The target is a heme-degrading domain-containing protein from Microbacteriaceae.

Target sequence: MFTLDDIDAQLDELQFETFDQEAAYALGTLAAEIVRERELALAVQIVIGDHIVYKAALGGVEEQTTSWLRRKSNVAKREKTASLAVRLREEAAGNELEINDEFAVSGGSFPLIVGGEIIGTITGSGEPDVVDHDVVTSALRSYLAN

Starting minibinder sequence: SFLDRVEGMNREELQALLDYVKAEYGSLETEPYRQAVEALEWAIEAMEAGRPFPLKYVRRQLKRLVEEAQ

Modelled complex:
Amino acid sequence: MFTLDDIDAQLDELQFETFDQEAAYALGTLAAEIVRERELALAVQIVIGDHIVYKAALGGVEEQTTSWLRRKSNVAKREKTASLAVRLREEAAGNELEINDEFAVSGGSFPLIVGGEIIGTITGSGEPDVVDHDVVTSALRSYLAN
Amino acid sequence: SFLDRVEGMNREELQALLDYVKAEYGSLETEPYRQAVEALEWAIEAMEAGRPFPLKYVRRQLKRLVEEAQ
């Protein structure tokens, strides 16, 4: 299971010097390959700001996942951290998780960080939230290792 | 078959299943093996922390591992 310290380490590690639509396609393709290799039912979405620059729905993932992708992304943008970190923090505090029309506190969204600034998110949804988080962070690590 | 029982297992039963999976399938060193072990480990850890974890996901990963080994 991921700890807050684990996620802080991921945030420090998984950063970009540059990020554009070509990078989003390459990153999204790597995430999609992981979803297929692991035989998951998971949708992947990459946004720069609010602009969807990559989206794939794989493994028979259900339509309502589309709303979860946006709402998890909104949490990561607002809180400036991974949406799984927000879930862990709120549970440790004994708080109810915020799930409404605009926000869904659940793991799977990770900020895209360029020059210390969050410019967008990569978000996965369709499996348990730690699995969603693991897919997107695995894709980030794979992309950055090349 | 243990697959039919996974969704009703407690932490001790999942730990015993993890030990069995490692002994029976560990020599395969495949992605389904790694995912099945990971799913069991996440479920056990969640139970120890008092958090929910969907055992349907664990069953799915184990089913894939068993089918790959056939």

All structures and outcomes here are computed predictions, with no measurements behind them.

In the starting binder, our first template, R34 lies near the like-charged target R38, and E45 hydrogen-bonds to the backbone of target M1. Binder R64 forms a salt bridge with target E39 and hydrogen-bonds to the backbone of target E37 and R38. Could you say whether R34H/E45D/R64M is favourable for binding?

Prediction: No, unfavourable. D45 keeps the backbone bond, but H34 finds no steady partner, M64 merely rests against target E39, and binder Q35 loses its backbone bond to target R38. The lost polar contacts are a plausible cause, though no single mutation can be blamed.

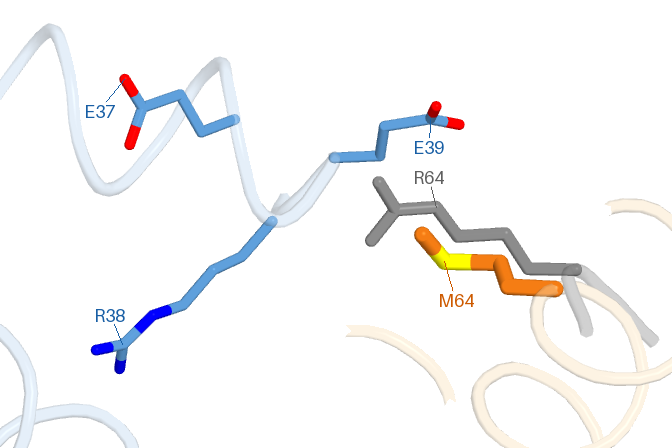
R64M beside target E37, R38 and E39, with the old side chain gray, the new one orange and the target's residues blue. Each close-up shows one of several predicted models, with close polar atoms joined by dashes; the text follows the consensus of the predictions, so the two can differ.

How would you describe the impact of R34Y alone, which removes the positive charge near target R38?

Prediction: Negative, most likely. Y34 makes no lasting contact, and binder Q35 again loses its backbone bond. Despite the apparent repulsion, R34 may help position its neighbours.

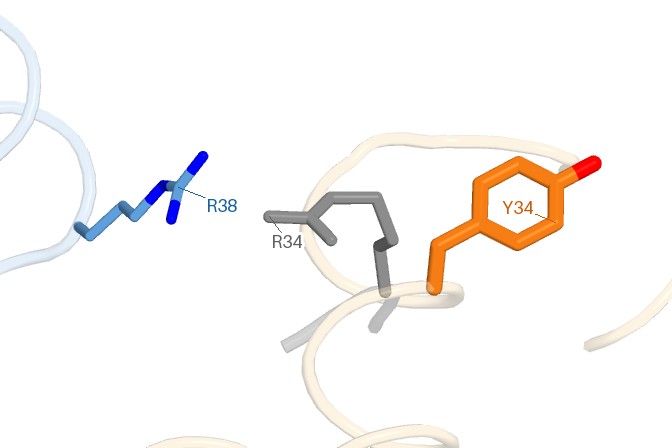
R34Y near target R38.

Binder E45 lies against target M1 and bonds to its backbone. Should we expect the charge reversal E45K to leave binding intact, or change it?

Prediction: Leave it about intact. K45 loses the hydrogen bond but still touches target M1, suggesting that negative charge is dispensable here in this template, which stays unchanged.

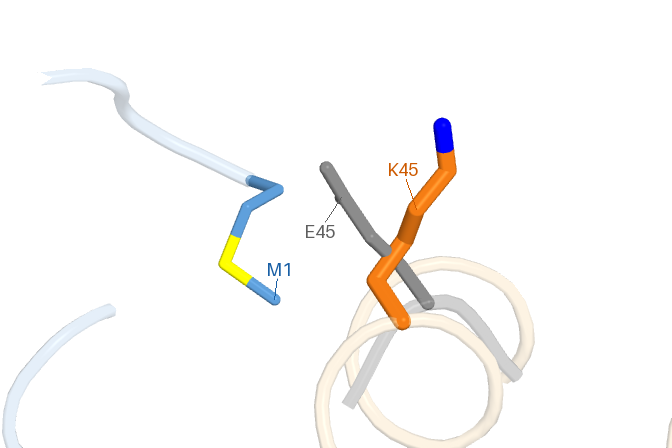
E45K beside target M1.

Binder E67, on helix 4, has no steady target contact. Is E67R an upgrade over the template?

Prediction: Yes, it's an upgrade, and this variant becomes the template. R67 forms a salt bridge with target E39, while binder R51 settles against target R87. Supplying a complementary charge probably explains the gain, even though binder E68 now also lies near target E39.

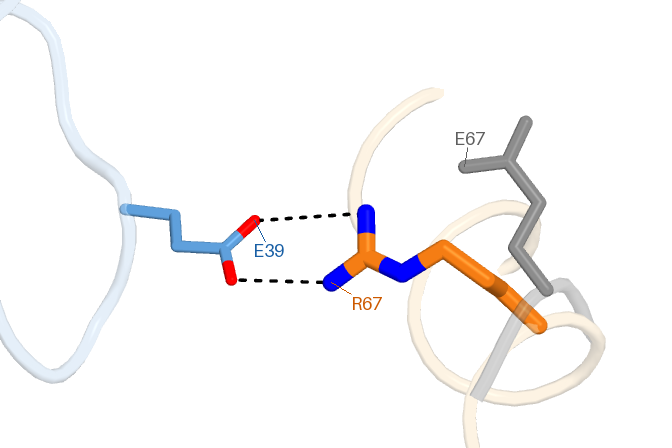
E67R beside target E39.

On binder helix 3, E38 sits near the like-charged target D134, W42 covers target V130, V131 and D134, and E45 bonds to target M1. Is E38Q/W42F/E45D a favourable change?

Prediction: Yes, favourable, and all three mutations carry forward. Q38 hydrogen-bonds to target D134, F42 nestles among target M1, F2, V130 and V131, and D45 keeps the backbone bond. Relief of repulsion and a better hydrophobic fit may both contribute.

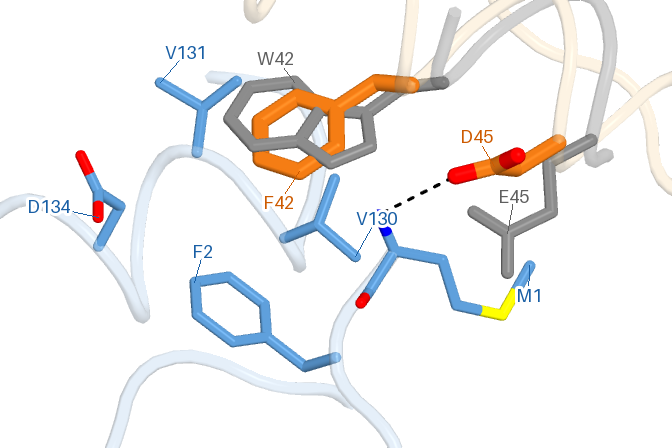
W42F/E45D with target M1, F2, V130, V131 and D134.

Binder E31 forms a salt bridge with target R38, F42 occupies that hydrophobic patch, and D45 bonds to target M1. What impact would E31D/F42M/D45E have?

Prediction: Strongly negative, most likely. D31 hardly reaches target R38, M42 loses target F2, and E45 only grazes target M1. These mutations look conservative, but their changes in reach and shape seem to add up.

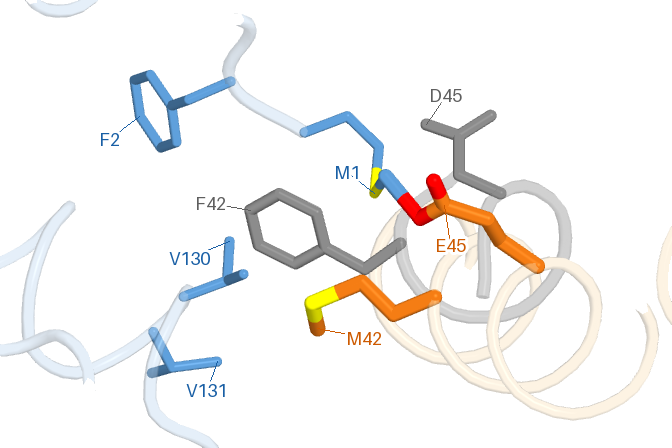
F42M/D45E with target M1, F2, V130 and V131.

Binder E31, R60 and R64 form salt bridges with target R38, E127 and E39, respectively. Should we expect E31N/R60K/R64Q to preserve binding, or change it?

Prediction: Change it, much for the worse. K60 keeps its bridge, but N31 disengages and Q64 only leans on target E39. Lost charge pairing at positions 31 and 64 is a likely cause, although K60 cannot be cleared.

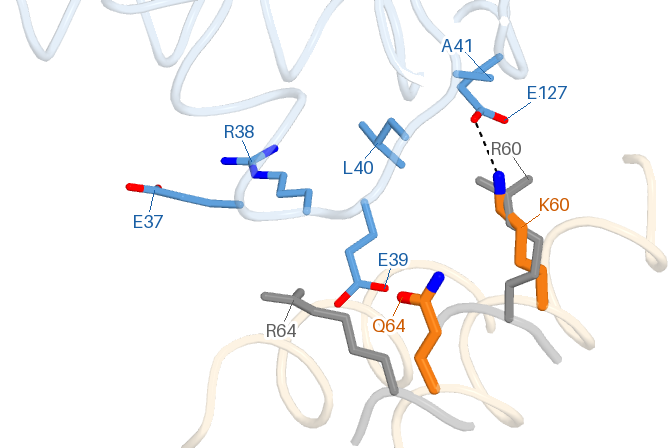
R60K/R64Q with target E37 through A41 and E127.

In the binder's loop, R51 touches target R87 and pairs with target E91 and D129, while on helix 4, R64 and R67 both pair with target E39. Does R51W/R64K/R67H improve on the template?

Prediction: No, it's a downgrade. W51 touches target L88 and hydrogen-bonds to target E91, K64 bonds to the backbone of target R38 and E39, and H67 has no stable partner. The new contacts apparently cannot make up for the lost salt bridges.

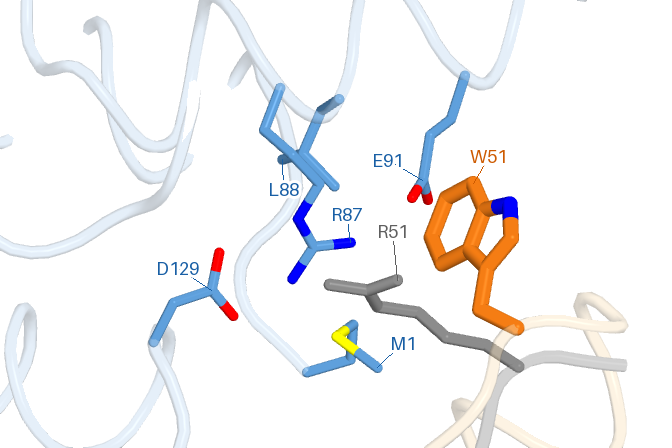
R51W with target R87, L88, E91 and D129.

Binder F53, in the same loop, rests on target P128. Would you call F53H favourable for binding?

Prediction: No, highly unfavourable. The variant cannot be placed reliably on the target, so its contacts are unknown. A smaller, more polar ring may be a poor match for proline's nonpolar surface.

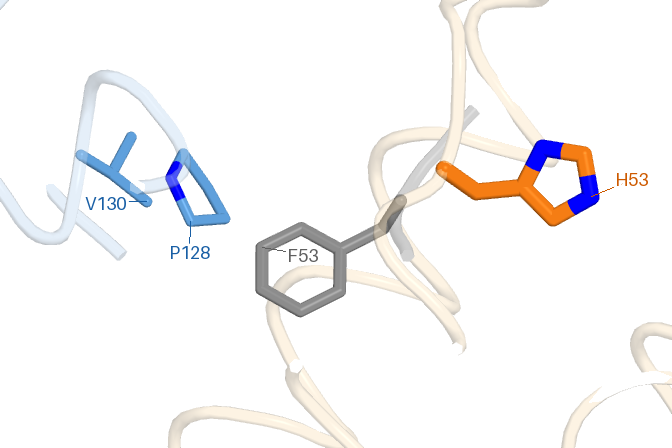
F53H with target P128 and V130.

Binder Q35, on helix 3, now simply lies against target R38. How would you describe the effect of Q35S?

Prediction: Positive, most likely, and the template takes on S35. Serine scarcely touches target R38, and binder E31 trades its salt bridge with that arginine for packing. A smaller side chain may give the arginine room, but the contacts do not clearly explain the gain.

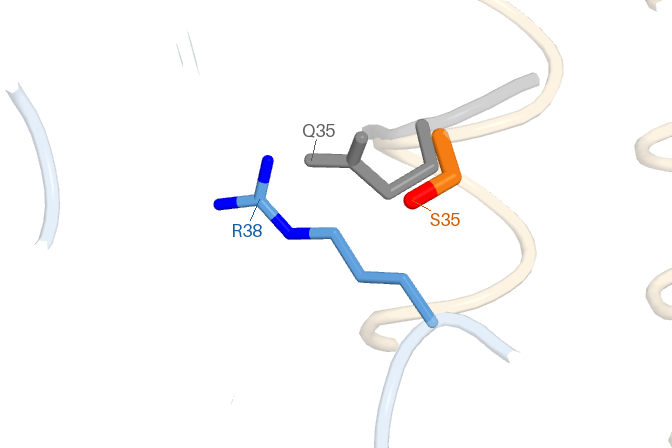
Q35S beside target R38.

Binder R64 bonds to the backbone of target E37, lies along target R38 and pairs with target E39. Will R64E leave binding intact, or change it?

Prediction: Change it, greatly for the worse. E64 still touches target E39, but the backbone bond is gone, and attraction has presumably turned into repulsion.

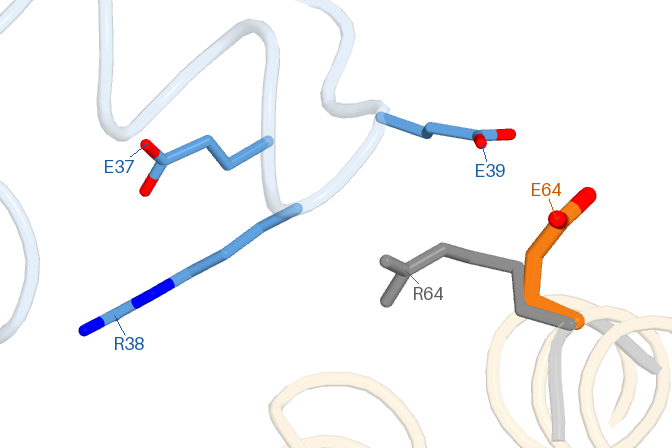
R64E with target E37, R38 and E39.

Binder Q38 hydrogen-bonds to target D134. Is the reversion Q38E an upgrade?

Prediction: No, it's a step down. The bond disappears and E38 again puts a negative charge near target D134. This variant isolates position 38, suggesting that a neutral hydrogen-bond donor suits it better than an acid.

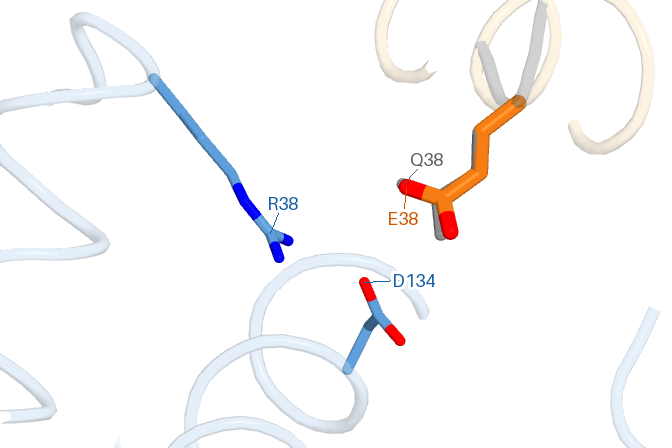
Q38E with target R38 and D134.

R64D puts a short acidic side chain in place of the binder arginine that spans target E37 to E39. Could you say whether that is favourable?

Prediction: No, very unfavourable. D64 loses the arginine's bonds and packing, yet remains near target E39. As with glutamate, like charges probably add to the cost.

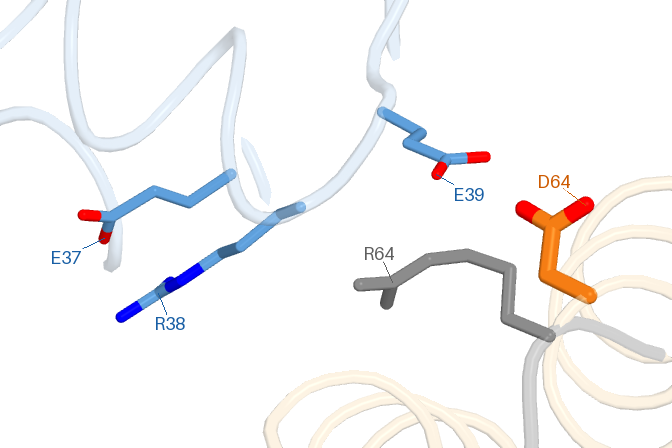
R64D with target E37, R38 and E39.

Binder D45 bonds to target M1, F53 sits on target P128, and R67 pairs with target E39. How would you rate the impact of D45E/F53Y/R67L?

Prediction: Strongly negative, most likely. E45 and Y53 still touch their partners, but the backbone bond at position 45 is lost and L67 makes no steady contact. Losing the salt bridge plausibly matters, though the other mutations may share the blame.

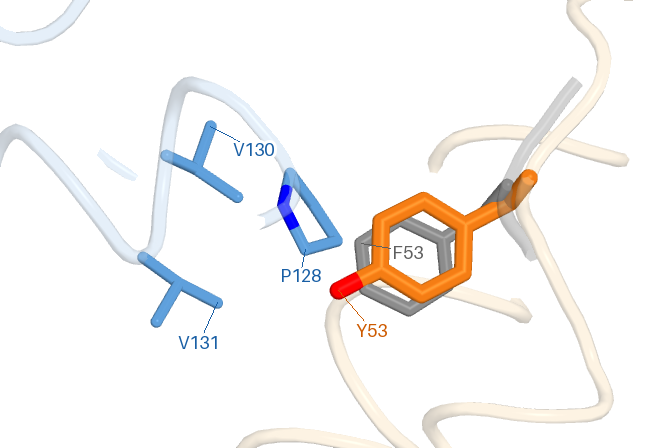
F53Y with target P128, V130 and V131.

Binder E31 now lies against target E37 and R38, D45 bonds to target M1, and R64 engages target E37 to E39. Should we expect the aromatic set E31W/D45F/R64Y to alter binding?

Prediction: Yes, much for the worse. W31 touches target E37 and R38, F45 target M1, and Y64 target E39, but the old hydrogen bonds and salt bridge are gone. Bulk seems a poor substitute for those polar interactions.

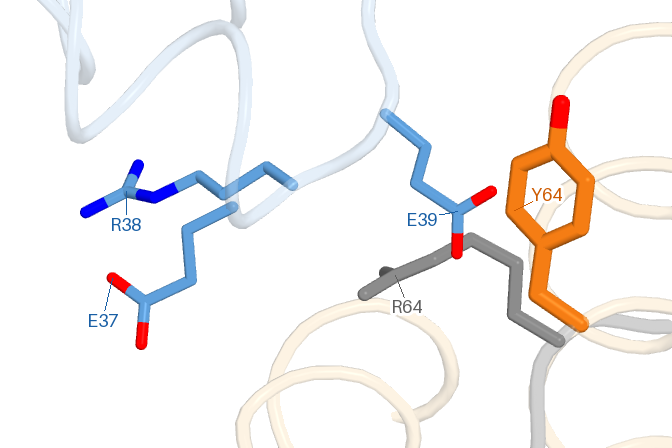
R64Y with target E37, R38 and E39.

In touching target E37 and R38, binder E31 brings its charge close to another glutamate. Is E31I an upgrade over the template?

Prediction: No, it's a downgrade. I31 keeps contact with target E37, but both it and binder R64 lose their packing against target R38. Glutamate's reach and charge may help hold that target arginine in place.

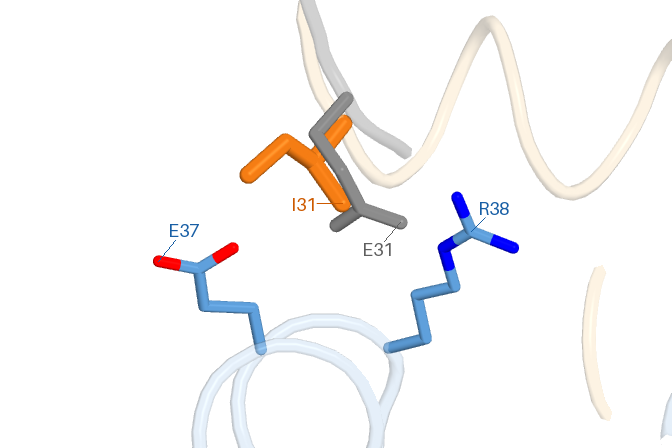
E31I beside target E37 and R38.

Binder Q38 and D45 hydrogen-bond to target D134 and M1, and R67 bridges to target E39. Is Q38H/D45F/R67S a favourable change?

Prediction: No, highly unfavourable. H38 and F45 only brush their partners, and S67 has none. Shedding polar contacts across the interface probably explains the drop, with each mutation's share unresolved.

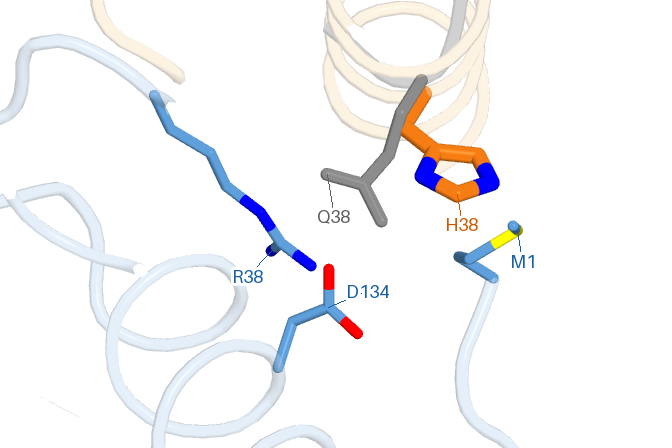
Q38H with target M1, R38 and D134.

Binder R60, on helix 4, forms a salt bridge with target E127. What effect would you expect from R60Y?

Prediction: Strongly negative, most likely. No trustworthy bound arrangement emerges. Tyrosine cannot supply the positive charge and may also fit poorly.

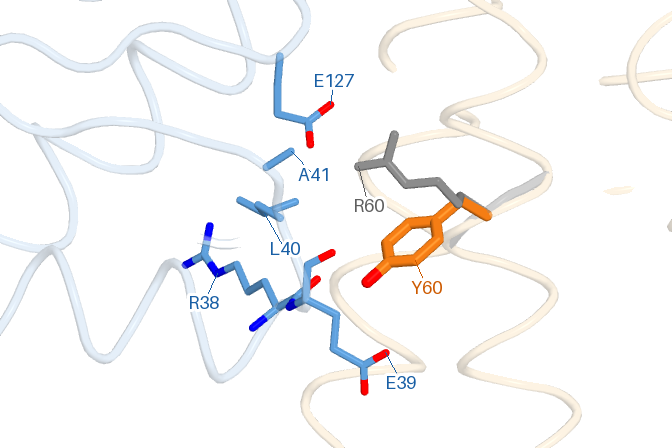
R60Y laid onto the template's pose, with target R38 through A41 and E127.

Binder F42 sits against target F2, V130 and V131. Will F42Y leave binding intact, or change it?

Prediction: Change it, for the worse. Y42 touches the same residues, so the contacts alone offer no explanation. Its added hydroxyl may be costly to bury in a nonpolar patch.

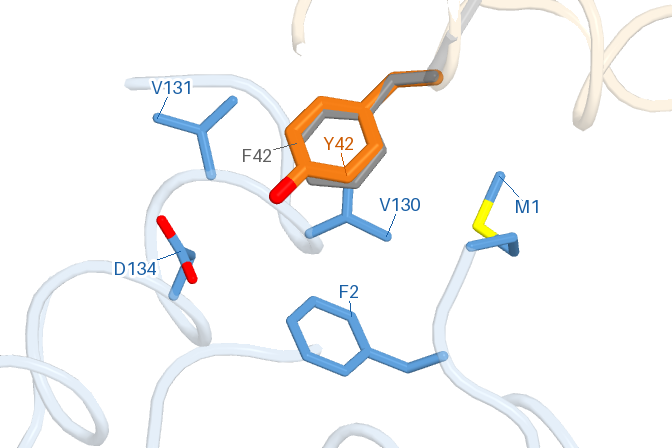
F42Y with target M1, F2, V130, V131 and D134.

The best design overall carries Q35S/E38Q/W42F/E45D/E67R. It is predicted to bind far better than the start, with a confidently modelled interface.

Final sequence: SFLDRVEGMNREELQALLDYVKAEYGSLETEPYRSAVQALEFAIDAMEAGRPFPLKYVRRQLKRLVREAQ

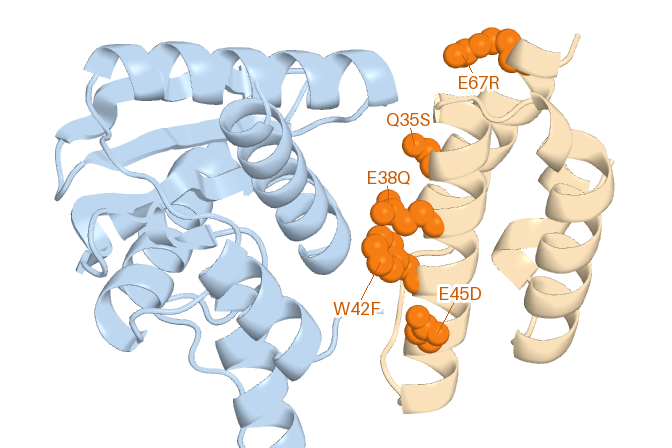
The whole final complex, with the target pale blue, the binder pale orange and the side chains that differ from the start as orange spheres.

The predictions favour a binder that meets this target's acidic residues with arginines: R64 and R67 at target E39, and R60 at target E127. Binder R51 likewise pairs with target E91, although it is never tested alone. The nonpolar contacts favour phenylalanine, with F42 against target F2, V130 and V131, and F53 on target P128. Binder P54 and Y57 also cover that proline but are never varied.

Along binder helix 3, the predictions prefer a neutral Q38 facing target D134, and E31 and a small S35 near target R38, with R34 retained. D45 bonds to the backbone of target M1, though its own contribution is uncertain. They argue against acids at binder positions 38 and especially 64, more polar rings at 42 and 53, and tyrosine in place of R60.